Scientist: The target is a Nocardiopsis phage tail fiber protein, or possibly one domain of it: MTNFVADFFDPMLDTGAETAVSASLHTSLPDSRGSAEVDGGAYSRQSVTWSDASGGTLTASSGVTFSVPSDTTVSHIGFWGSGGTWKGSARLNEPQPFPSSGTLTIDPLTISLENAE

The starting minibinder has 89 residues: SRHRFEIRLGEKTRFEFNLPGEPRVSRDGNVITLEADSISVRSRDLADGSARVRVSEDGKVLANVTLAPGESFALLTRDGVLSARLPAQ

This is the structural model for those sequences.
């Protein structure tokens, strides 16, 4: 069990943010190589820039918008570094179905660190 | 957990919204405005059949997208999900 104040994590988040430059959408829990990425239509990964972390939370400078092909259910967002290095994923609170093509906007896009149990 | 609302602009265009409460709706020509709590949605139908949708919360624009006929829109916020669908013609 750890018990750090939240702003202890901010420098860790800021350092990590320098290495996470784009985001992707996934249809299931990705593996350590970023599997299950959405594919087709006008879908592409989207660039991300980050504001300085605060209170243990790292927030993208702006919301992120993706084109999503039809017949796709998005469950996770992934993150990539320069050169296409997989960084990790976060599960959406609820899966988002797209029976028809459309757009998915995430705003705010956040990553948090917290004390371990 | 959210109220679902369907809004039609004439017989061909509709939006379905999931909002935290019942919206106050107004229409001025090809523009529809919905307001619920701190959320404001403004939708403008365009001549080519598409619709421009702007969502704001307490003055901050959260989304500003153009939907082609048949396209869907979902906005994921900390407090919930807003979605809309523009039917195909």
């Amino acid at each position: 069990m750890t018990n750090f104040v939240a702003d202890f994590f901010d420098p860790m988040l800021d350092t990590g943010a320098e290495t996470a430059v784009s985001a992707s959408l996934h249809t299931s829990l990705p593996d350590s190589r970023g599997s299950a990425e959405v594919d087709g239509g006008a879908y592409s990964r989207q660039s991300v820039t980050w504001s300085d972390a605060s209170g243990g939370t790292l927030t993208a400078s702006s919301g992120v918008t993706f084109s999503v092909p039809s017949d796709t259910t998005v469950s996770h967002i992934g993150f990539w570094g320069s050169g296409g290095t997989w960084k990790g994923s976060a599960r959406l609170n609820e899966p988002q179905p797209f029976p028809s093509s459309g757009t998915l906007t995430i705003d705010p896009l956040t990553i948090s660190l917290e004390n371990a149990e | 957990s959210r109220h679902r609302f369907e809004i039609r602009l004439g017989e061909k265009t509709r939006f379905e919204f999931n909002l935290p409460g019942e919206p106050r709706v107004s229409r001025d020509g090809n523009v529809i405005t919905l307001e619920a709590d701190s959320i404001s949605v403004r939708s403008r139908d365009l001549a080519d059949g598409s619709a421009r949708v702007r969502v704001s919360e307490d003055g901050k624009v959260l989304a500003n997208v153009t939907l082609a006929p048949g396209e869907s829109f979902a906005l994921l916020t900390r407090d919930g999900v807003l979605s809309a669908r523009l039917p195909a013609q």

Which site are we considering?

Colleague: The target's strand residues Gln96, Phe98 and Gly102 through Asp107, plus Leu92, Ser100, Ser101 and Pro108 in loops. Every structure and binding outcome here comes from computation, not experiment.

Scientist: The starting design is our template, the design each swap is made on. What about G70K, in binder strand 8?

Colleague: The template has no reliable placement on the target, so Gly70 has no assignable contacts. The swap is predicted to be tolerated, with binding about unchanged. The lysine variant is also unplaced, and we keep glycine.

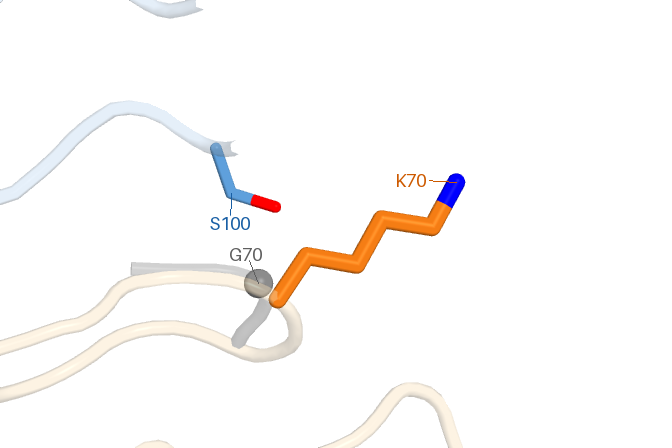
G70K near target Ser100, with the old residue gray, the new side chain orange and target residues blue. Throughout, dashed lines are the polar contacts of just the one model drawn; the discussion ignores those that don't recur across predictions.

Scientist: And F73L with L75F, in the same strand?

Colleague: Neither old residue has defined partners. This variant is a poorer predicted binder and is dropped. Its docking remains uncertain, so contacts cannot explain why.

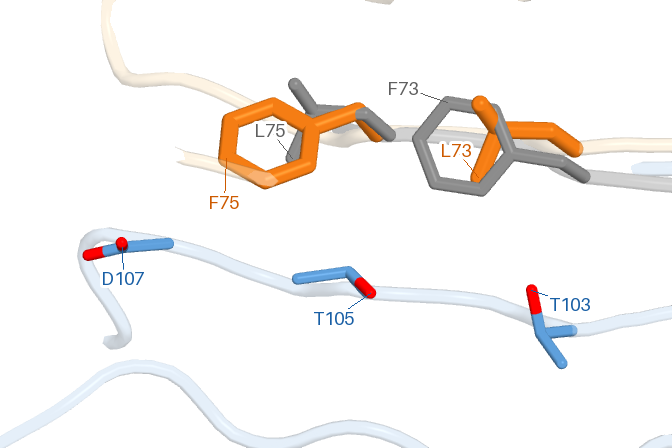
F73L and L75F beside target Thr103, Thr105 and Asp107.

Scientist: What about T77Y in a loop, with R85K in strand 9?

Colleague: Thr77 and Arg85 likewise lack known partners. Together the swaps are predicted to weaken binding, again without a dependable structure to interpret. The template stays.

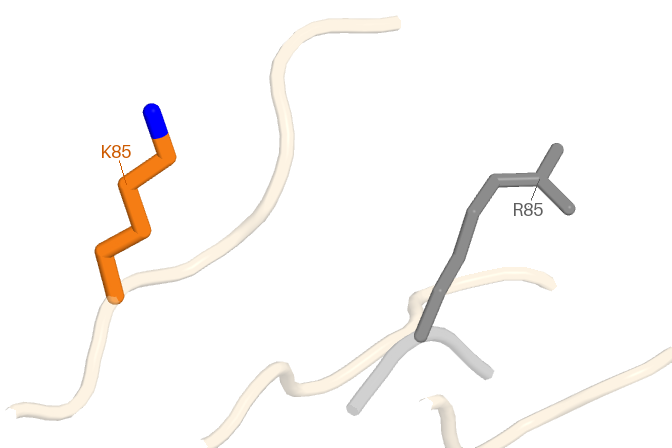
R85K, with the old binder laid onto the new pose and no target residue close enough to draw.

Scientist: What does A74V do in strand 8?

Colleague: Ala74 has no assignable contacts either. The swap is predicted to strengthen binding, and this variant becomes the template. The binder now docks convincingly: Val74 rests against target Gln96, Phe98 and Leu104, while its backbone hydrogen-bonds to the backbone of target Thr103 and Thr105. Valine favors extended strands and offers more nonpolar surface than alanine, so it probably supports strand pairing while covering a hydrophobic patch.

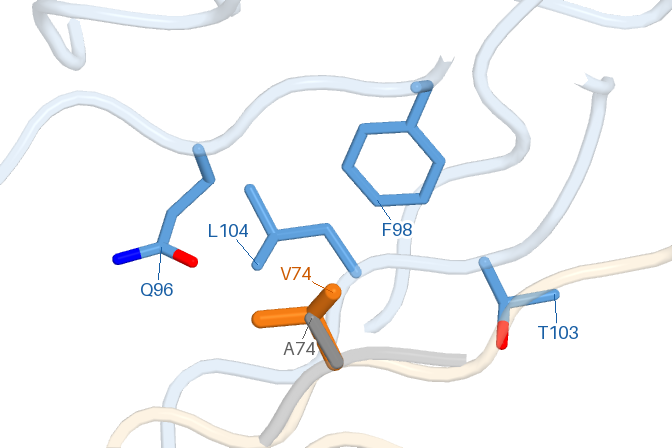
A74V among target Gln96, Phe98, Thr103 and Leu104.

Scientist: And F73L alone, on this template?

Colleague: Phe73 only grazes target Thr103 and Thr105. The variant is a better predicted binder and is carried forward. Leu73 sits against Thr103, although binder Leu75 loses its contact with Thr105. A smaller side chain may fit this threonine surface more easily than a ring.

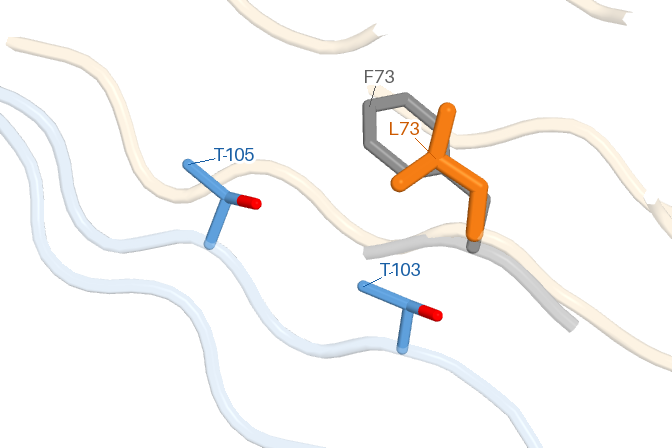
F73L beside target Thr103 and Thr105.

Scientist: What about S72A together with D79A?

Colleague: Ser72 pairs its backbone with that of target Thr103, while Asp79, in a loop, has no lasting target contact. The combination is predicted to be advantageous, and both swaps stay. Ala72 extends the backbone pairing to target Ser101, and binder Leu75 regains target Thr105. The strand may be better seated, but neither swap can take sole credit.

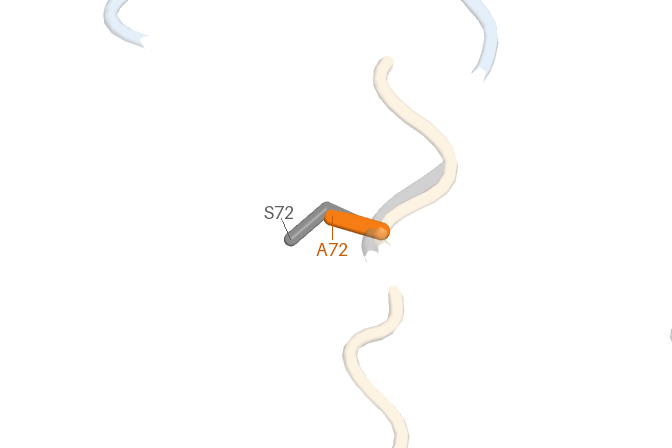
S72A, with no target residue close enough to draw.

Scientist: How does E16R fare, in strand 2?

Colleague: Glu16 makes no persistent contact with the target. The variant is expected to be a weaker binder, so glutamate stays. Arg16 makes none either, leaving the effect of this charge reversal unexplained.

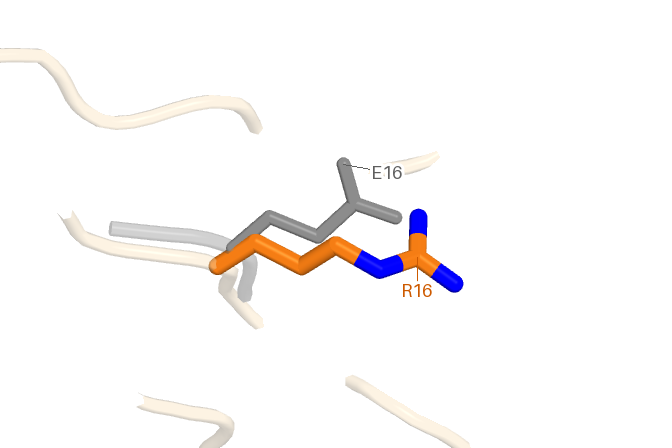
E16R, with no target residue in drawing range.

Scientist: And L75R, in strand 8?

Colleague: Leu75 leans on target Thr105. The swap is predicted to be severely damaging and is discarded. The binder no longer settles reliably on the target. Leucine can cover threonine's methyl group, a role that a long, charged arginine probably fills poorly.

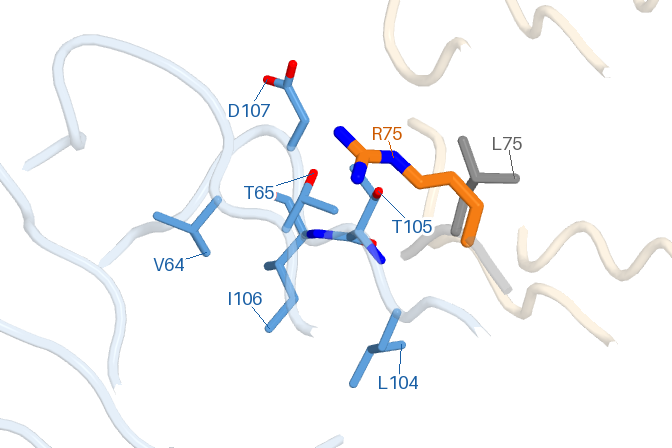
L75R laid onto the earlier design's pose, near target Val64, Thr65, Thr105 and Asp107.

Scientist: What about its neighbor, with L76S?

Colleague: Leu76 nestles among target Leu92, Gln96, Leu104 and Ile106, and pairs with the backbone of target Thr105 and Asp107. This variant is a far poorer predicted binder, so leucine stays. No trustworthy placement remains, likely because small, polar serine leaves that mostly hydrophobic cluster uncovered.

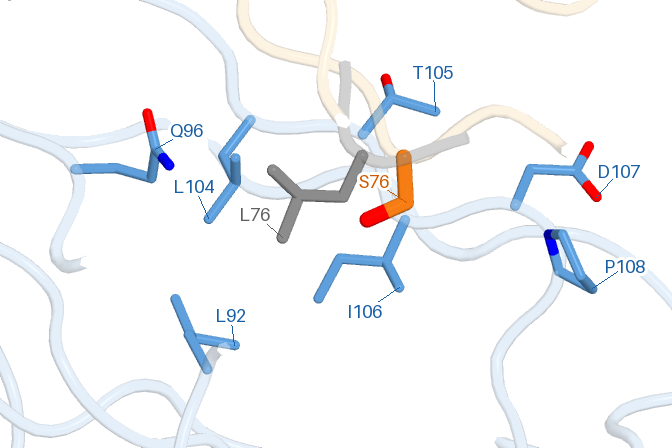
L76S laid onto the earlier design's pose, near target Leu92, Gln96, Leu104 and Ile106.

Scientist: Suppose E71I comes with L76F?

Colleague: Glu71 touches and hydrogen-bonds to target Ser101, and Leu76 occupies the cluster just described. The pair is predicted to weaken binding sharply and is not kept. Docking becomes uncertain. Isoleucine has no side-chain hydrogen-bonding group, and phenylalanine may be too bulky here; either could be responsible.

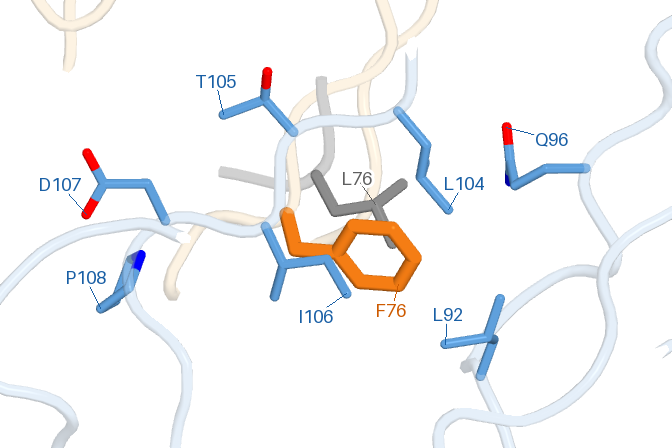
L76F among target Leu92, Gln96, Leu104 and Ile106.

Scientist: What happens with L73F and V74A, which restore the starting residues?

Colleague: Leu73 contacts target Thr103, and Val74 covers target Gln96, Phe98 and Leu104. The variant is expected to be a much weaker binder, so the template holds. It loses its defined placement. Removing valine is the likelier cause, since an earlier template docks with Phe73 and Val74 together.

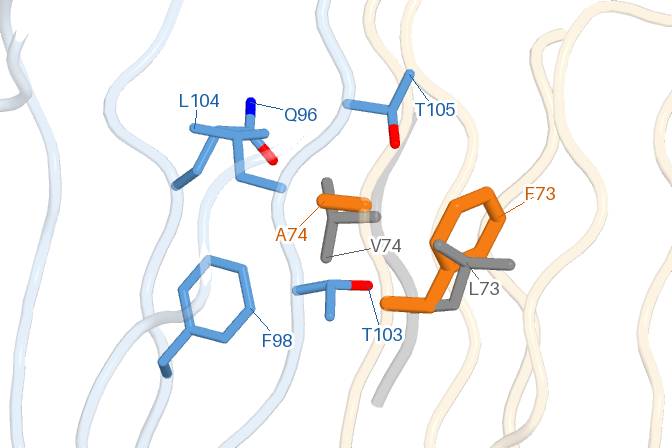
L73F and V74A near target Gln96, Phe98, Thr103, Leu104 and Thr105.

Scientist: And P87V, near the binder's C terminus?

Colleague: Pro87 sits in a loop without a consistent target partner. The swap is predicted to be advantageous and joins the template. Val87 has no such partner either, so the contacts do not explain the gain.

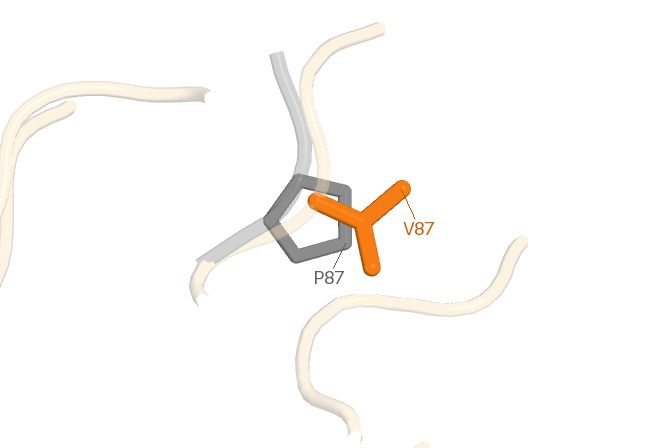
P87V, with no target residue near enough to show.

Scientist: What about E57L in strand 6, with L73V?

Colleague: Glu57 has no stable target contact, while Leu73 rests on target Thr103. This variant is a better predicted binder and becomes the template. Leu57 gains no steady partner, Val73 only brushes Thr103, and binder Val65 loses its packing against that threonine. Valine's preference for strands might help, but the contacts offer no explanation, and the swaps' effects cannot be separated.

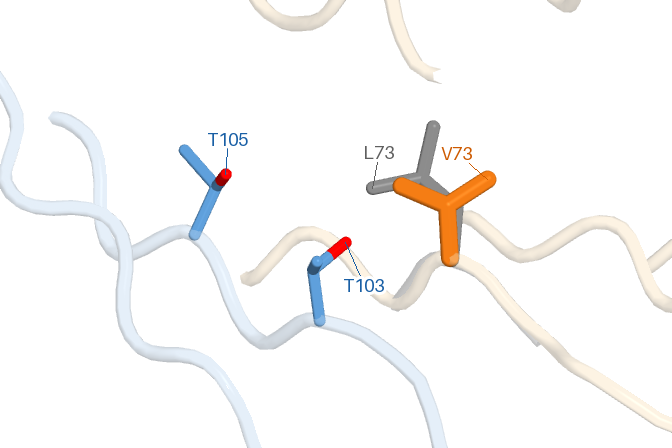
L73V beside target Thr103 and Thr105.

Scientist: How about A72Y with L76N?

Colleague: Ala72 pairs with the backbone of target Ser101 and Thr103, and Leu76 contacts target Leu92, Gln96, Leu104 and Ile106. The combination is predicted to be highly damaging and is dropped. Backbone pairing survives at both positions, and Tyr72 even reaches target Phe98, Pro99 and Ser100, but Asn76 packs only against Ile106. Lost hydrophobic burial probably outweighs the new contacts, though tyrosine may carry its own cost.

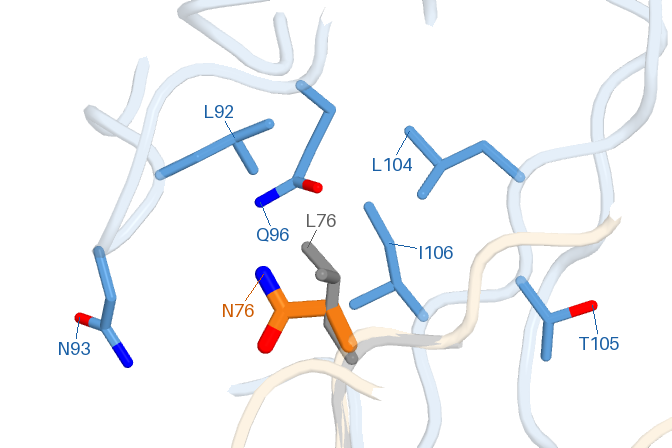
L76N among target Leu92, Gln96, Leu104 and Ile106.

Scientist: And V65Y in strand 7, with V74Q?

Colleague: Val65 just grazes target Thr103, while Val74 lies against target Gln96, Phe98 and Leu104. The result is a far poorer predicted binder, and both valines stay. It has no dependable docking. Polar glutamine plausibly suits the hydrophobic patch badly, although the bulky tyrosine could contribute.

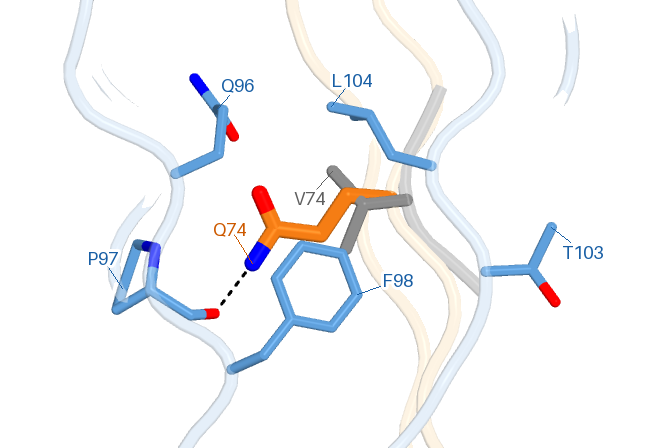
V74Q near target Gln96, Pro97, Phe98, Thr103 and Leu104.

Scientist: What does L75N do?

Colleague: Leu75 still lies against target Thr105. The swap is predicted to weaken binding greatly and is rejected. The binder again cannot be placed reliably. Asparagine is fairly close to leucine in size, so together with the arginine result, this suggests that nonpolar character matters here.

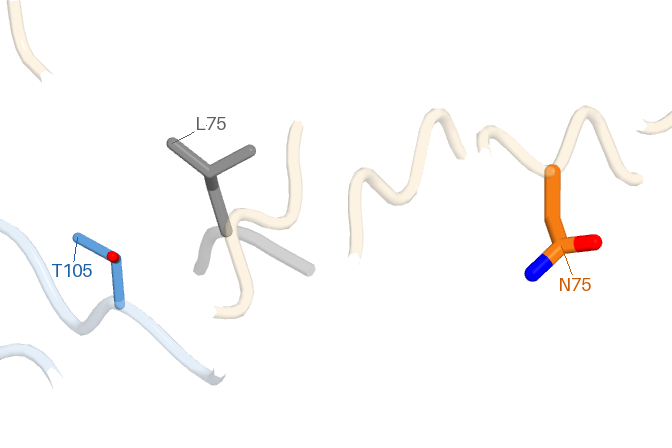
L75N laid onto the earlier design's pose, beside target Thr105.

Scientist: Which design is best overall?

Colleague: The template carrying E57L, S72A, F73V, A74V, D79A and P87V relative to the start. It has a confidently modelled interface and is expected to be a far stronger binder than the starting design. Its sequence is: SRHRFEIRLGEKTRFEFNLPGEPRVSRDGNVITLEADSISVRSRDLADGSARVRVSLDGKVLANVTLAPGEAVVLLTRAGVLSARLVAQ

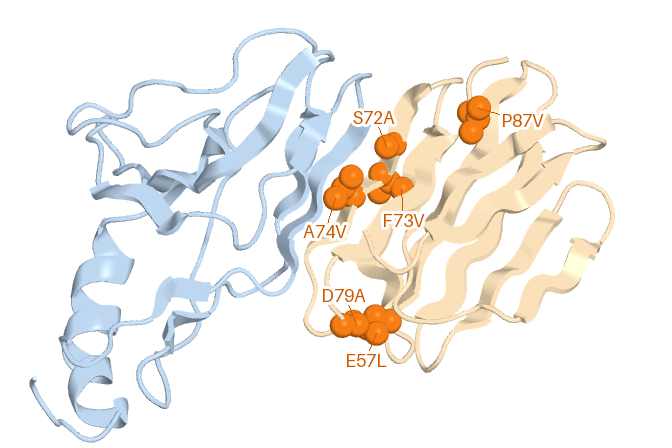
The final complex, with the target pale blue, the binder pale orange and side chains that differ from the start as orange spheres.

Scientist: So what does this target want from a binder?

Colleague: The predictions favor a strand that pairs with the target's own, with binder positions 72, 74 and 76 making backbone hydrogen bonds along target Ser101, Thr103, Thr105 and Asp107. Pairing alone appears insufficient. On one face, the strand needs aliphatic side chains: valine at 74 against target Phe98 and Leu104, and leucine at 76 against target Leu92, Leu104 and Ile106. On the other face, the predictions favor leucine at 75 over target Thr105, and leucine or valine at 73 near target Thr103.

Around that core, binder Gly70 and Glu71 hydrogen-bond to target Ser100 and Ser101, respectively. Binder Lys60 forms a salt bridge with target Asp107, which binder Leu62 also touches, and binder Arg78 rests on target Pro108. The separate worth of these contacts is unknown.

The predictions argue against alanine at 74, polar or charged residues at 75, serine at 76 and phenylalanine at 73. Glutamine at 74, asparagine at 76 and phenylalanine at 75 or 76 also look unfavorable, though that evidence comes only from paired swaps.